Side-chain preferences of a minibinder against a plant AP complex sigma subunit

A phenylalanine on a loop of the target offered its ring to the second helix of a 68-residue minibinder. The target was an AP complex sigma subunit from flowering plants (Mesangiospermae). All structures and outcomes described here were predicted, and none was measured.

Target sequence: MIRAVMVMNTQGKPRLAKFYDFQPPEKQQELIRSVYGGFLCSRAENVSNFVQADAIFGPDTLMVYKHYATLYFVFVFDSSENELAMLDLIQVFVETLDKCFKNVCELDIVFNFSKMHTILDEIIFGGQVLETISAEVMKAVDEITKLEKASNAVTLVPKSVSGWQSR

Starting binder: GPAEDEALFERYFDARQENLYLVAVADFGAGTPQLRRAIEAIDAYMERNRPVIRLAFMRRLRRYQRLQ

Folding the sequences together gives this model.
Amino acid sequence: MIRAVMVMNTQGKPRLAKFYDFQPPEKQQELIRSVYGGFLCSRAENVSNFVQADAIFGPDTLMVYKHYATLYFVFVFDSSENELAMLDLIQVFVETLDKCFKNVCELDIVFNFSKMHTILDEIIFGGQVLETISAEVMKAVDEITKLEKASNAVTLVPKSVSGWQSR
Amino acid sequence: GPAEDEALFERYFDARQENLYLVAVADFGAGTPQLRRAIEAIDAYMERNRPVIRLAFMRRLRRYQRLQ
């Protein structure tokens, strides 16, 4: 299974961190720090994108990463996953993000993070691959984005939030 | 059944909100007014968009179950 996905900047600050095998919040922060400090911070550019992650995530754990623009994209998975398929999947994620965030520098932290999360959730569900085609991911994300904008178009939202909690 | 699916959604929803908090803490630092405002914005966004987030999750859950 895919055990975790992380997106970090060059300073080690997370932009997304998803754990599919349930980790308590303090353990999640520890794992993020260990991945950055152990593998990303000082890694030479000519080293393989495939990394043994046993020291951080336990036995038979692999990590692949991709550096794109100012971000590191990291997939952590067990031996049941094909290594080349995981590399292809990280490229699907990066390509989809690149297509969706043409104006990313203008967006606030909440908007950017939520959309990135939505994109990932259309690719990976419960640590399993759900979709591998970037165009299909974008189509699903565009539909969700339009529904969110339609939901947020009402300018006279009551002070009470009961209507929003009713689903 | 439907009750198990709702419980799965609630765990997913809480985890997504926690992941947004994790990023906000990294950017603004604990105990700052900027972090408080970011948390409030995250909370408002999550609750305002709950019906859409739920719909998208249930569609993904059904698709996942069909692939099993």

That residue, target Phe125, lay against binder Phe57, Arg60, Leu61 and Tyr64, near the acidic target residues Glu122, Glu131 and Glu143. The binder's first helix ran past target Phe113 and His117 towards Pro14 and Arg15. Each round made substitutions in the parent, the best binder so far, which was kept unless surpassed.

Round 1 combined Tyr45 to Arg with Arg50 to Asn, both in the second helix, and was predicted to be tolerated. Arg45 gave up the tyrosine's contacts with target Val110, Ser114 and Glu148, while position 50 had no steady partner either way. The contacts did not explain why the loss cost nothing.

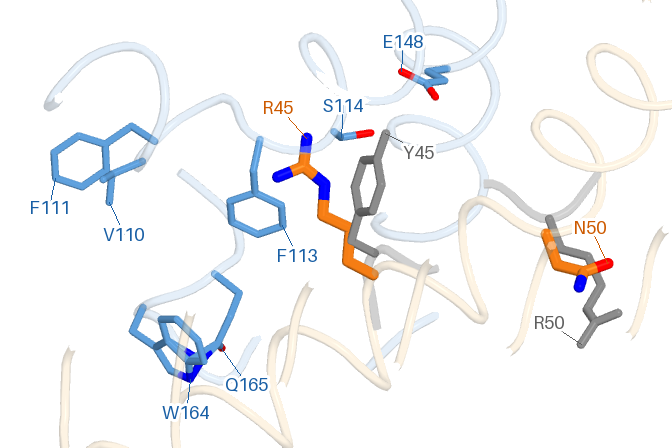
Tyr45 to Arg and Arg50 to Asn near target Val110, Ser114 and Glu148, with old side chains gray, new ones orange and target residues blue. Here and below, any dashes link polar atoms that lie close in one sampled model; a bond that most other predictions lack is treated as absent in the text.

Ala26 to Ser and Tyr45 to His, in round 2, outperformed the parent in silico and were carried forward. The smaller histidine ring kept the packing on target Val110 and Ser114 and the hydrogen bond to Ser114, but not that to Glu148. Ser26, in the first helix, stayed against target Pro14 without the backbone bond to Lys13. These losses offered no explanation for the gain.

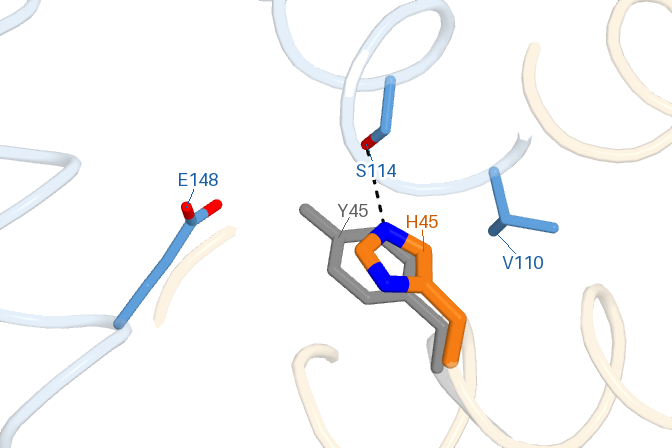
Tyr45 to His beside target Val110, Ser114 and Glu148.

In round 3, Ser26 to Asn with Arg48 to Met left the score essentially unchanged. Asn26 hydrogen-bonded to target Lys13 and Gln29, and Met48, in the second helix, added packing on target Val157 to that on Asn152. The extra contacts brought no net benefit.

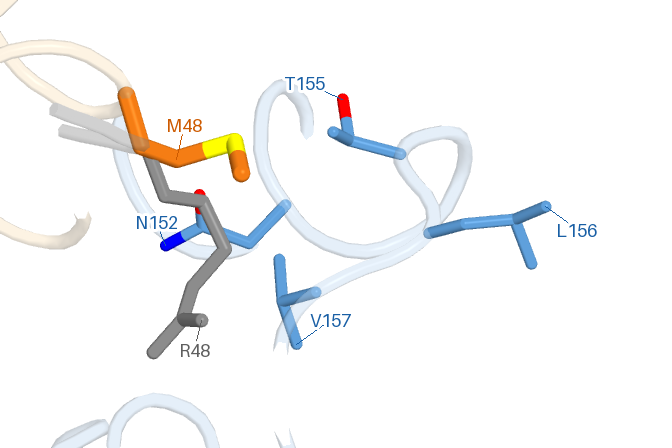
Arg48 to Met near target Asn152 and Val157.

Round 4 introduced Leu20 to Lys, Val23 to Ile and Arg63 to Glu, and was predicted to be severely damaging. Lys20 placed a charge against target Phe113, with which Ile23 lost contact. Glu63 forfeited the salt bridge to target Glu131 and most contact with Leu130. An acid beside an acidic patch was a plausible cause, although it was not tested alone.

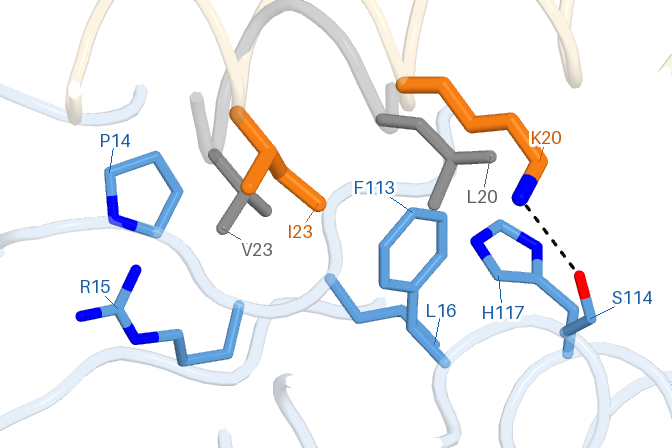
Val23 to Ile and Leu20 to Lys near target Arg15 and Phe113.

The first-helix substitutions of round 5, Arg16 to Trp, Leu20 to Tyr and Phe28 to Met, were inferior by the score. Trp16 packed on target Ser114 and His117 but lost the hydrogen bonds to Ser114 and Thr118. Tyr20 stayed on target Phe113 and bonded to the Ser114 backbone, and position 28 had no steady partner. Two large rings may have crowded this surface, since binder His45 also lost its packing on Ser114.

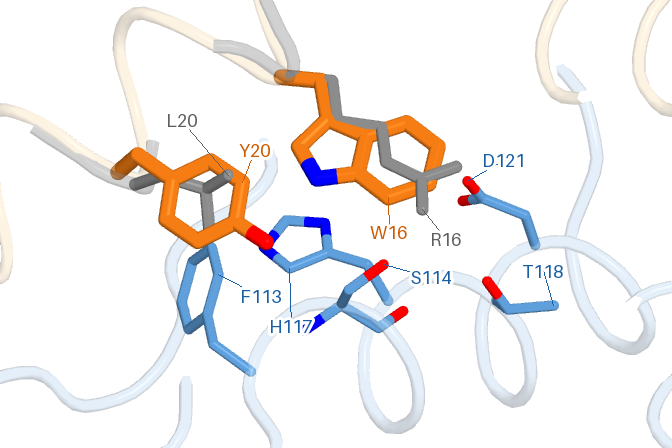
Arg16 to Trp and Leu20 to Tyr along target Phe113, Ser114, His117 and Thr118.

Tyr12 to Glu and Asp27 to Asn, tried in round 6, performed on a par with the parent. Glu12 exchanged a hydrogen bond to target Asp121 for a salt bridge to Lys18, while remaining close to the like charge of Asp121. Asn27 met target Arg15 with a hydrogen bond instead of a salt bridge. Gains and losses apparently balanced.

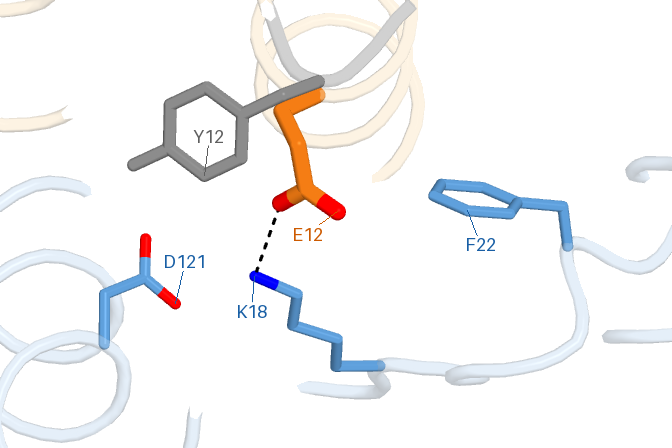
Tyr12 to Glu among target Lys18, Phe22 and Asp121.

Round 7 made a single substitution, Leu22 to Arg, which was predicted to be advantageous and gave the new parent. In this parent's first helix, the leucine had packed only on target Pro14. Arginine kept that contact, extended to Ile32 and hydrogen-bonded to Gln28. Its long aliphatic stem probably served the nonpolar surface while its tip reached a polar partner.

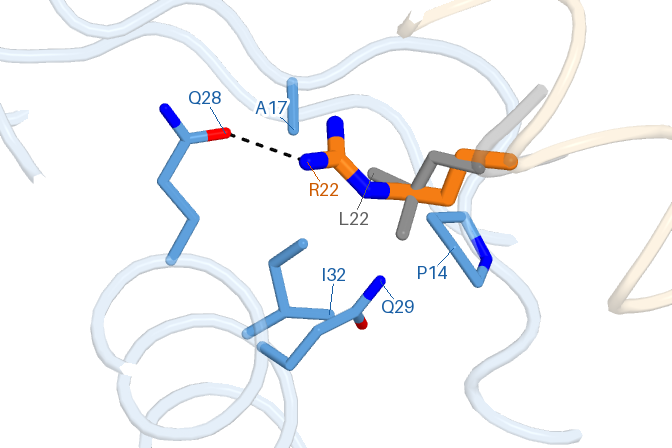
Leu22 to Arg beside target Pro14, Gln28 and Ile32.

With Arg22 to Glu and Arg59 to Tyr, round 8 underperformed heavily in silico. The shorter Glu22 bonded to target Gln29 but lost Pro14, Ile32 and Gln28. In the second helix, Tyr59 found nothing to replace the salt bridge to target Glu143. Either loss could have contributed.

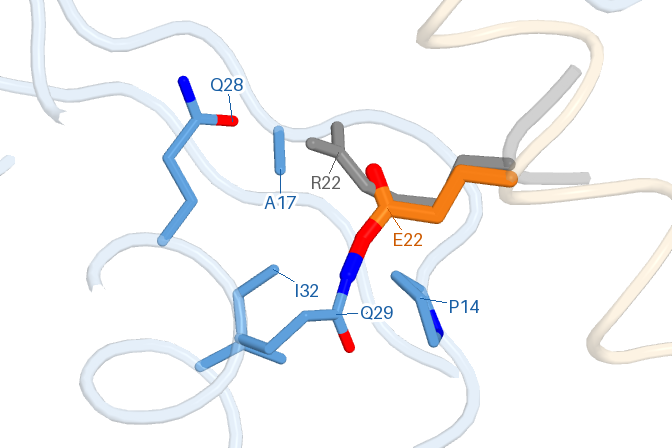
Arg22 to Glu near target Pro14, Gln28, Gln29 and Ile32.

Round 9 brought Ala24 to Leu, Asp27 to Val and Leu61 to Trp, a set that was inferior by the score. Leu24 reached target Val110, and Trp61 remained on Phe125. Val27 packed on target Arg15 and Phe113 but could form no salt bridge. Binder His45 meanwhile lost its packing on Val110 and Ser114, so the added nonpolar contacts may have displaced better ones.

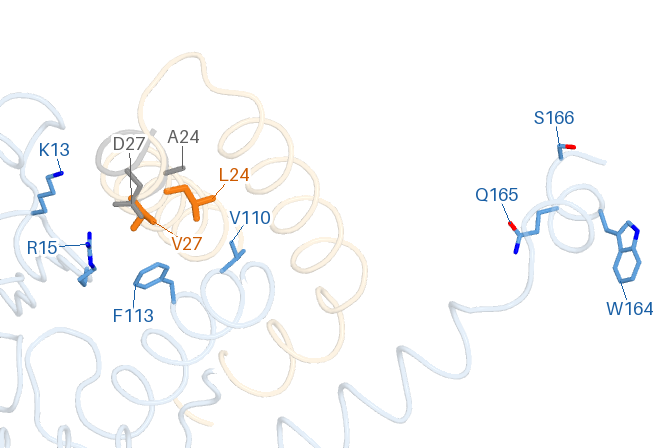
Asp27 to Val and Ala24 to Leu near target Arg15, Val110 and Phe113.

Arg60 to Met, alone in round 10, was predicted to be damaging. Methionine preserved the packing on target Asp121, Glu122, Phe125 and Leu130, and only the salt bridge to Glu122 disappeared. This suggested that the positive charge mattered beyond the space the side chain filled.

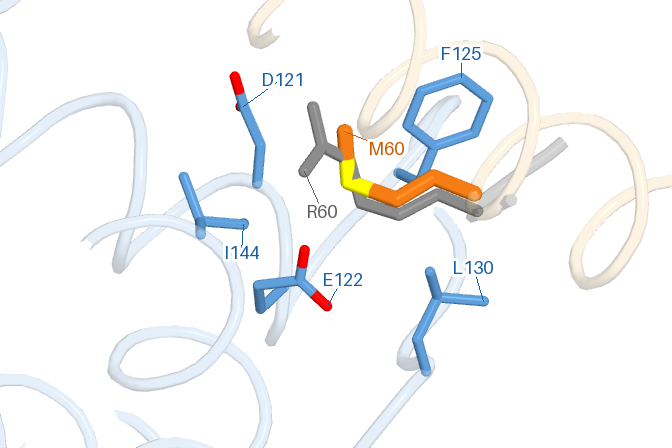
Arg60 to Met against target Asp121, Glu122, Phe125 and Leu130.

In round 11, Asn19 to Asp, Val25 to Ala and Arg63 to Lys were together superior by the score and were retained. Asp19, in the first helix, kept the hydrogen bond to the backbone of target Ala17, gained one to His117 and packed on Leu16 and Ala17. Lys63 preserved the salt bridge to target Glu131 without the bond to the Leu130 backbone, and position 25 made no steady contact. The closer fit of Asp19 was a likely contributor, though it was not isolated.

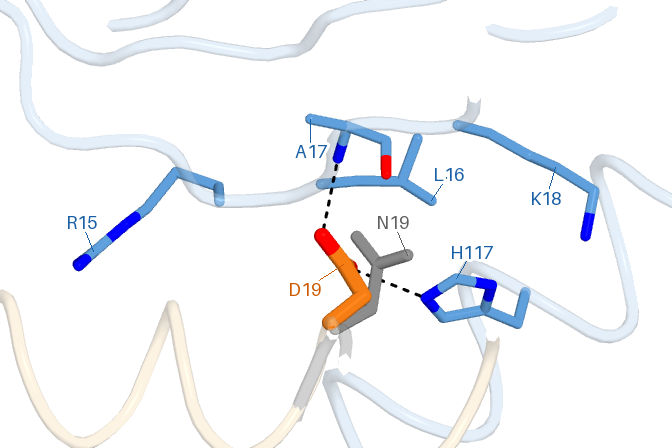
Asn19 to Asp beside target Leu16, Ala17 and His117.

Round 12, Arg16 to Leu, was predicted to be tolerated. The leucine still packed on target His117 but abandoned the hydrogen bonds to Ser114 and Thr118. Those bonds therefore seemed dispensable, making their loss a poor explanation for round 5.

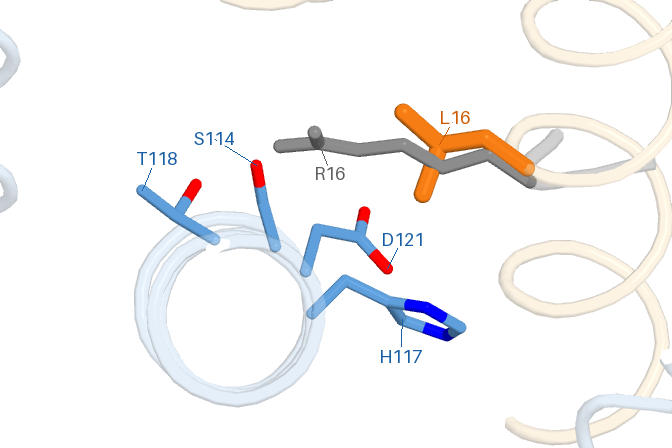
Arg16 to Leu near target Ser114, His117 and Thr118.

Asp19 to Gln underperformed in silico in round 13. Glutamine still bonded to the backbone of target Ala17, but lost the bond to His117 and the packing on Leu16. Nearby, binder Arg22 lost contact with target Pro14, Ala17 and Gln28. A longer, neutral side chain apparently fitted this strand edge less well.

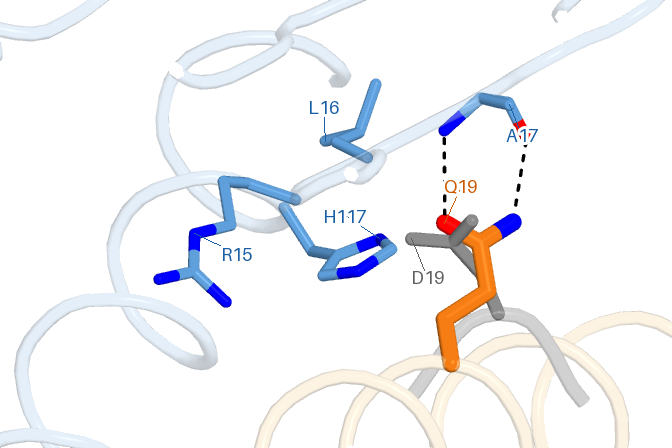
Asp19 to Gln beside target Leu16, Ala17 and His117.

Round 14 enlarged two second-helix residues, Ala38 to Leu and Val52 to Phe, and the pair was predicted to be damaging. Leu38 packed on target Val110, which alanine had only grazed. Phe52 kept target Leu147 but traded Glu148 for Ser151. The added bulk may have fitted poorly at either site.

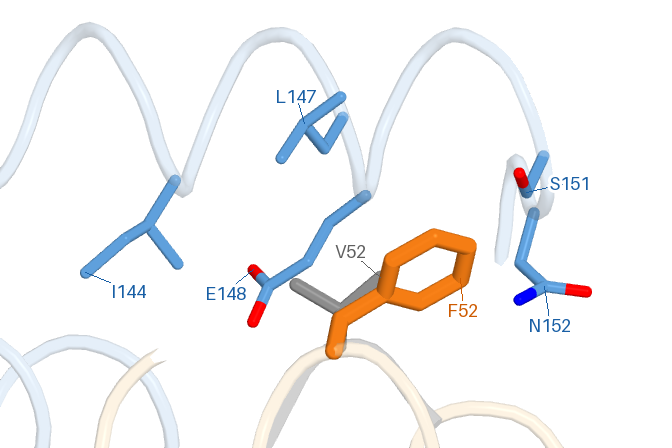
Val52 to Phe along target Leu147, Glu148 and Ser151.

Arg22 to Trp, Ala41 to Tyr and Arg48 to Asn made round 15 far inferior by the score. The binder shifted on the target, leaving Trp22 against Gly126, away from Pro14 and Ile32. Neither Tyr41 nor Asn48 held a steady contact, and binder Asp19 lost target Leu16 and Ala17. The shift could not be assigned to one substitution.

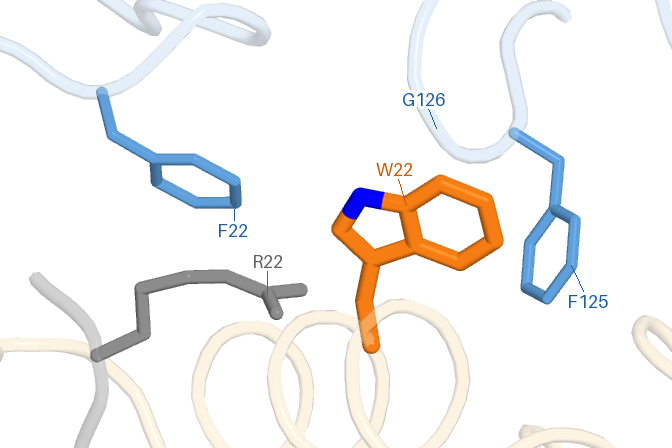
Arg22 to Trp near target Phe125 and Gly126, with the old binder laid onto the new pose.

In round 16, Ile42 to Ala with Arg59 to His underperformed in silico. Ala42, in the second helix, lost most of its contact with target Val110. His59, shorter than arginine and largely neutral, made no salt bridge to target Glu143. As in round 8, the loss of that bridge accompanied a decline but was not isolated.

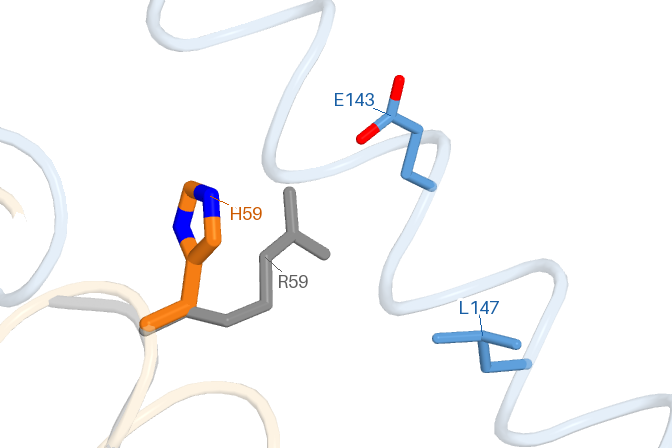
Arg59 to His near target Glu143 and Leu147.

Round 17 paired Phe57 to Leu with Tyr64 to Phe and made no appreciable difference to the score. Both new residues packed on target Phe125, and Phe64 kept Gln128 and added Leu130. Nonpolar cover appeared sufficient, without a ring at position 57 or a hydroxyl at 64.

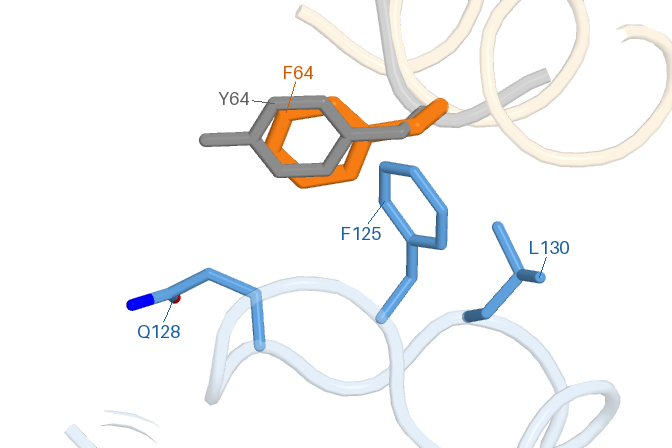
Tyr64 to Phe against target Phe125, Gln128 and Leu130.

Leu20 to Ile and Lys63 to Arg, in round 18, were predicted to be tolerated. Isoleucine packed on target Phe113 and Ser114 as leucine had. Arg63 kept the bridge to target Glu131 and regained the bond to the Leu130 backbone, so either basic residue seemed suitable.

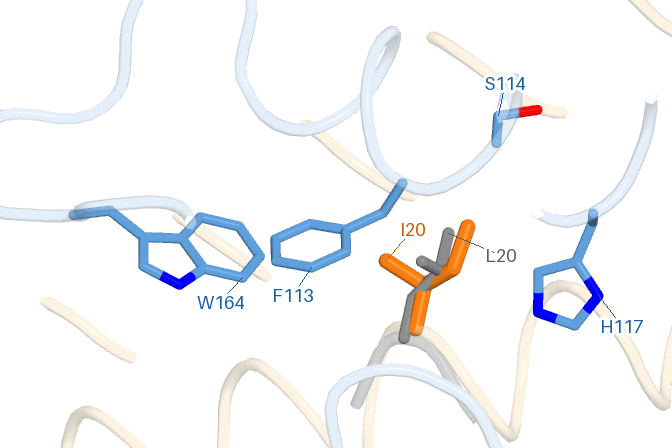
Leu20 to Ile beside target Phe113 and Ser114.

Val52 to Thr matched the parent in silico in round 19. Threonine, close to valine in shape, kept the packing on target Leu147 and Glu148, suggesting that this site could accept a small polar group.

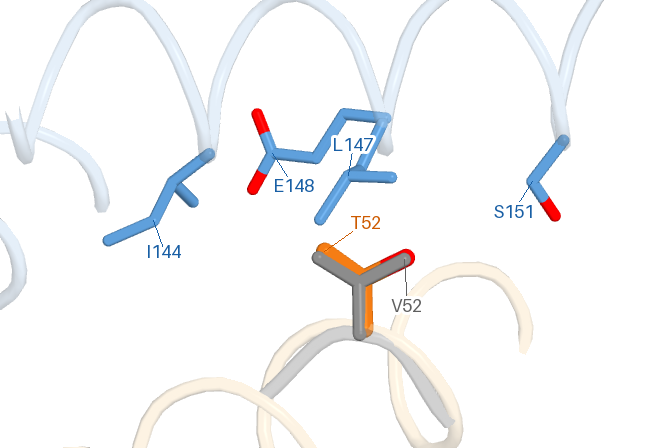
Val52 to Thr against target Leu147 and Glu148.

The best design was thus that of round 11. It was far superior to the start by the score, had a confidently predicted interface, and differed at Asp19, Arg22, Ala25, Ser26, His45 and Lys63.

Final binder: GPAEDEALFERYFDARQEDLYRVAASDFGAGTPQLRRAIEAIDAHMERNRPVIRLAFMRRLRKYQRLQ

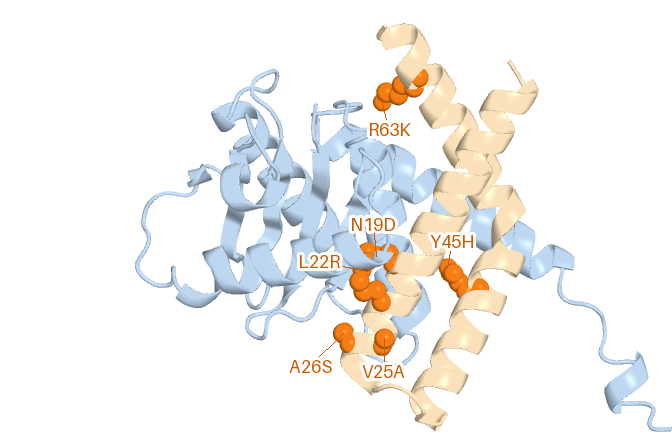
The final complex, with the target pale blue, the binder pale orange and side chains that differ from the start as orange spheres.

Overall, the predictions favored a binder anchored through both helices. Single substitutions supported Arg22 spanning target Pro14, Ile32 and Gln28, a short Asp19 between target Ala17 and His117, and a positive Arg60 against target Glu122. Combined substitutions pointed less firmly to basic residues at binder positions 59 and 63, facing target Glu143 and Glu131. The better designs also kept aliphatic residues at 20 and 23 on target Phe113, nonpolar cover over target Phe125, and a compact side chain at 52. The changes to avoid were lengthening Asp19 to glutamine and neutralizing Arg60, and probably also placing an acid at 22 or 63 or bulky rings at 16, 20, 22 and 52.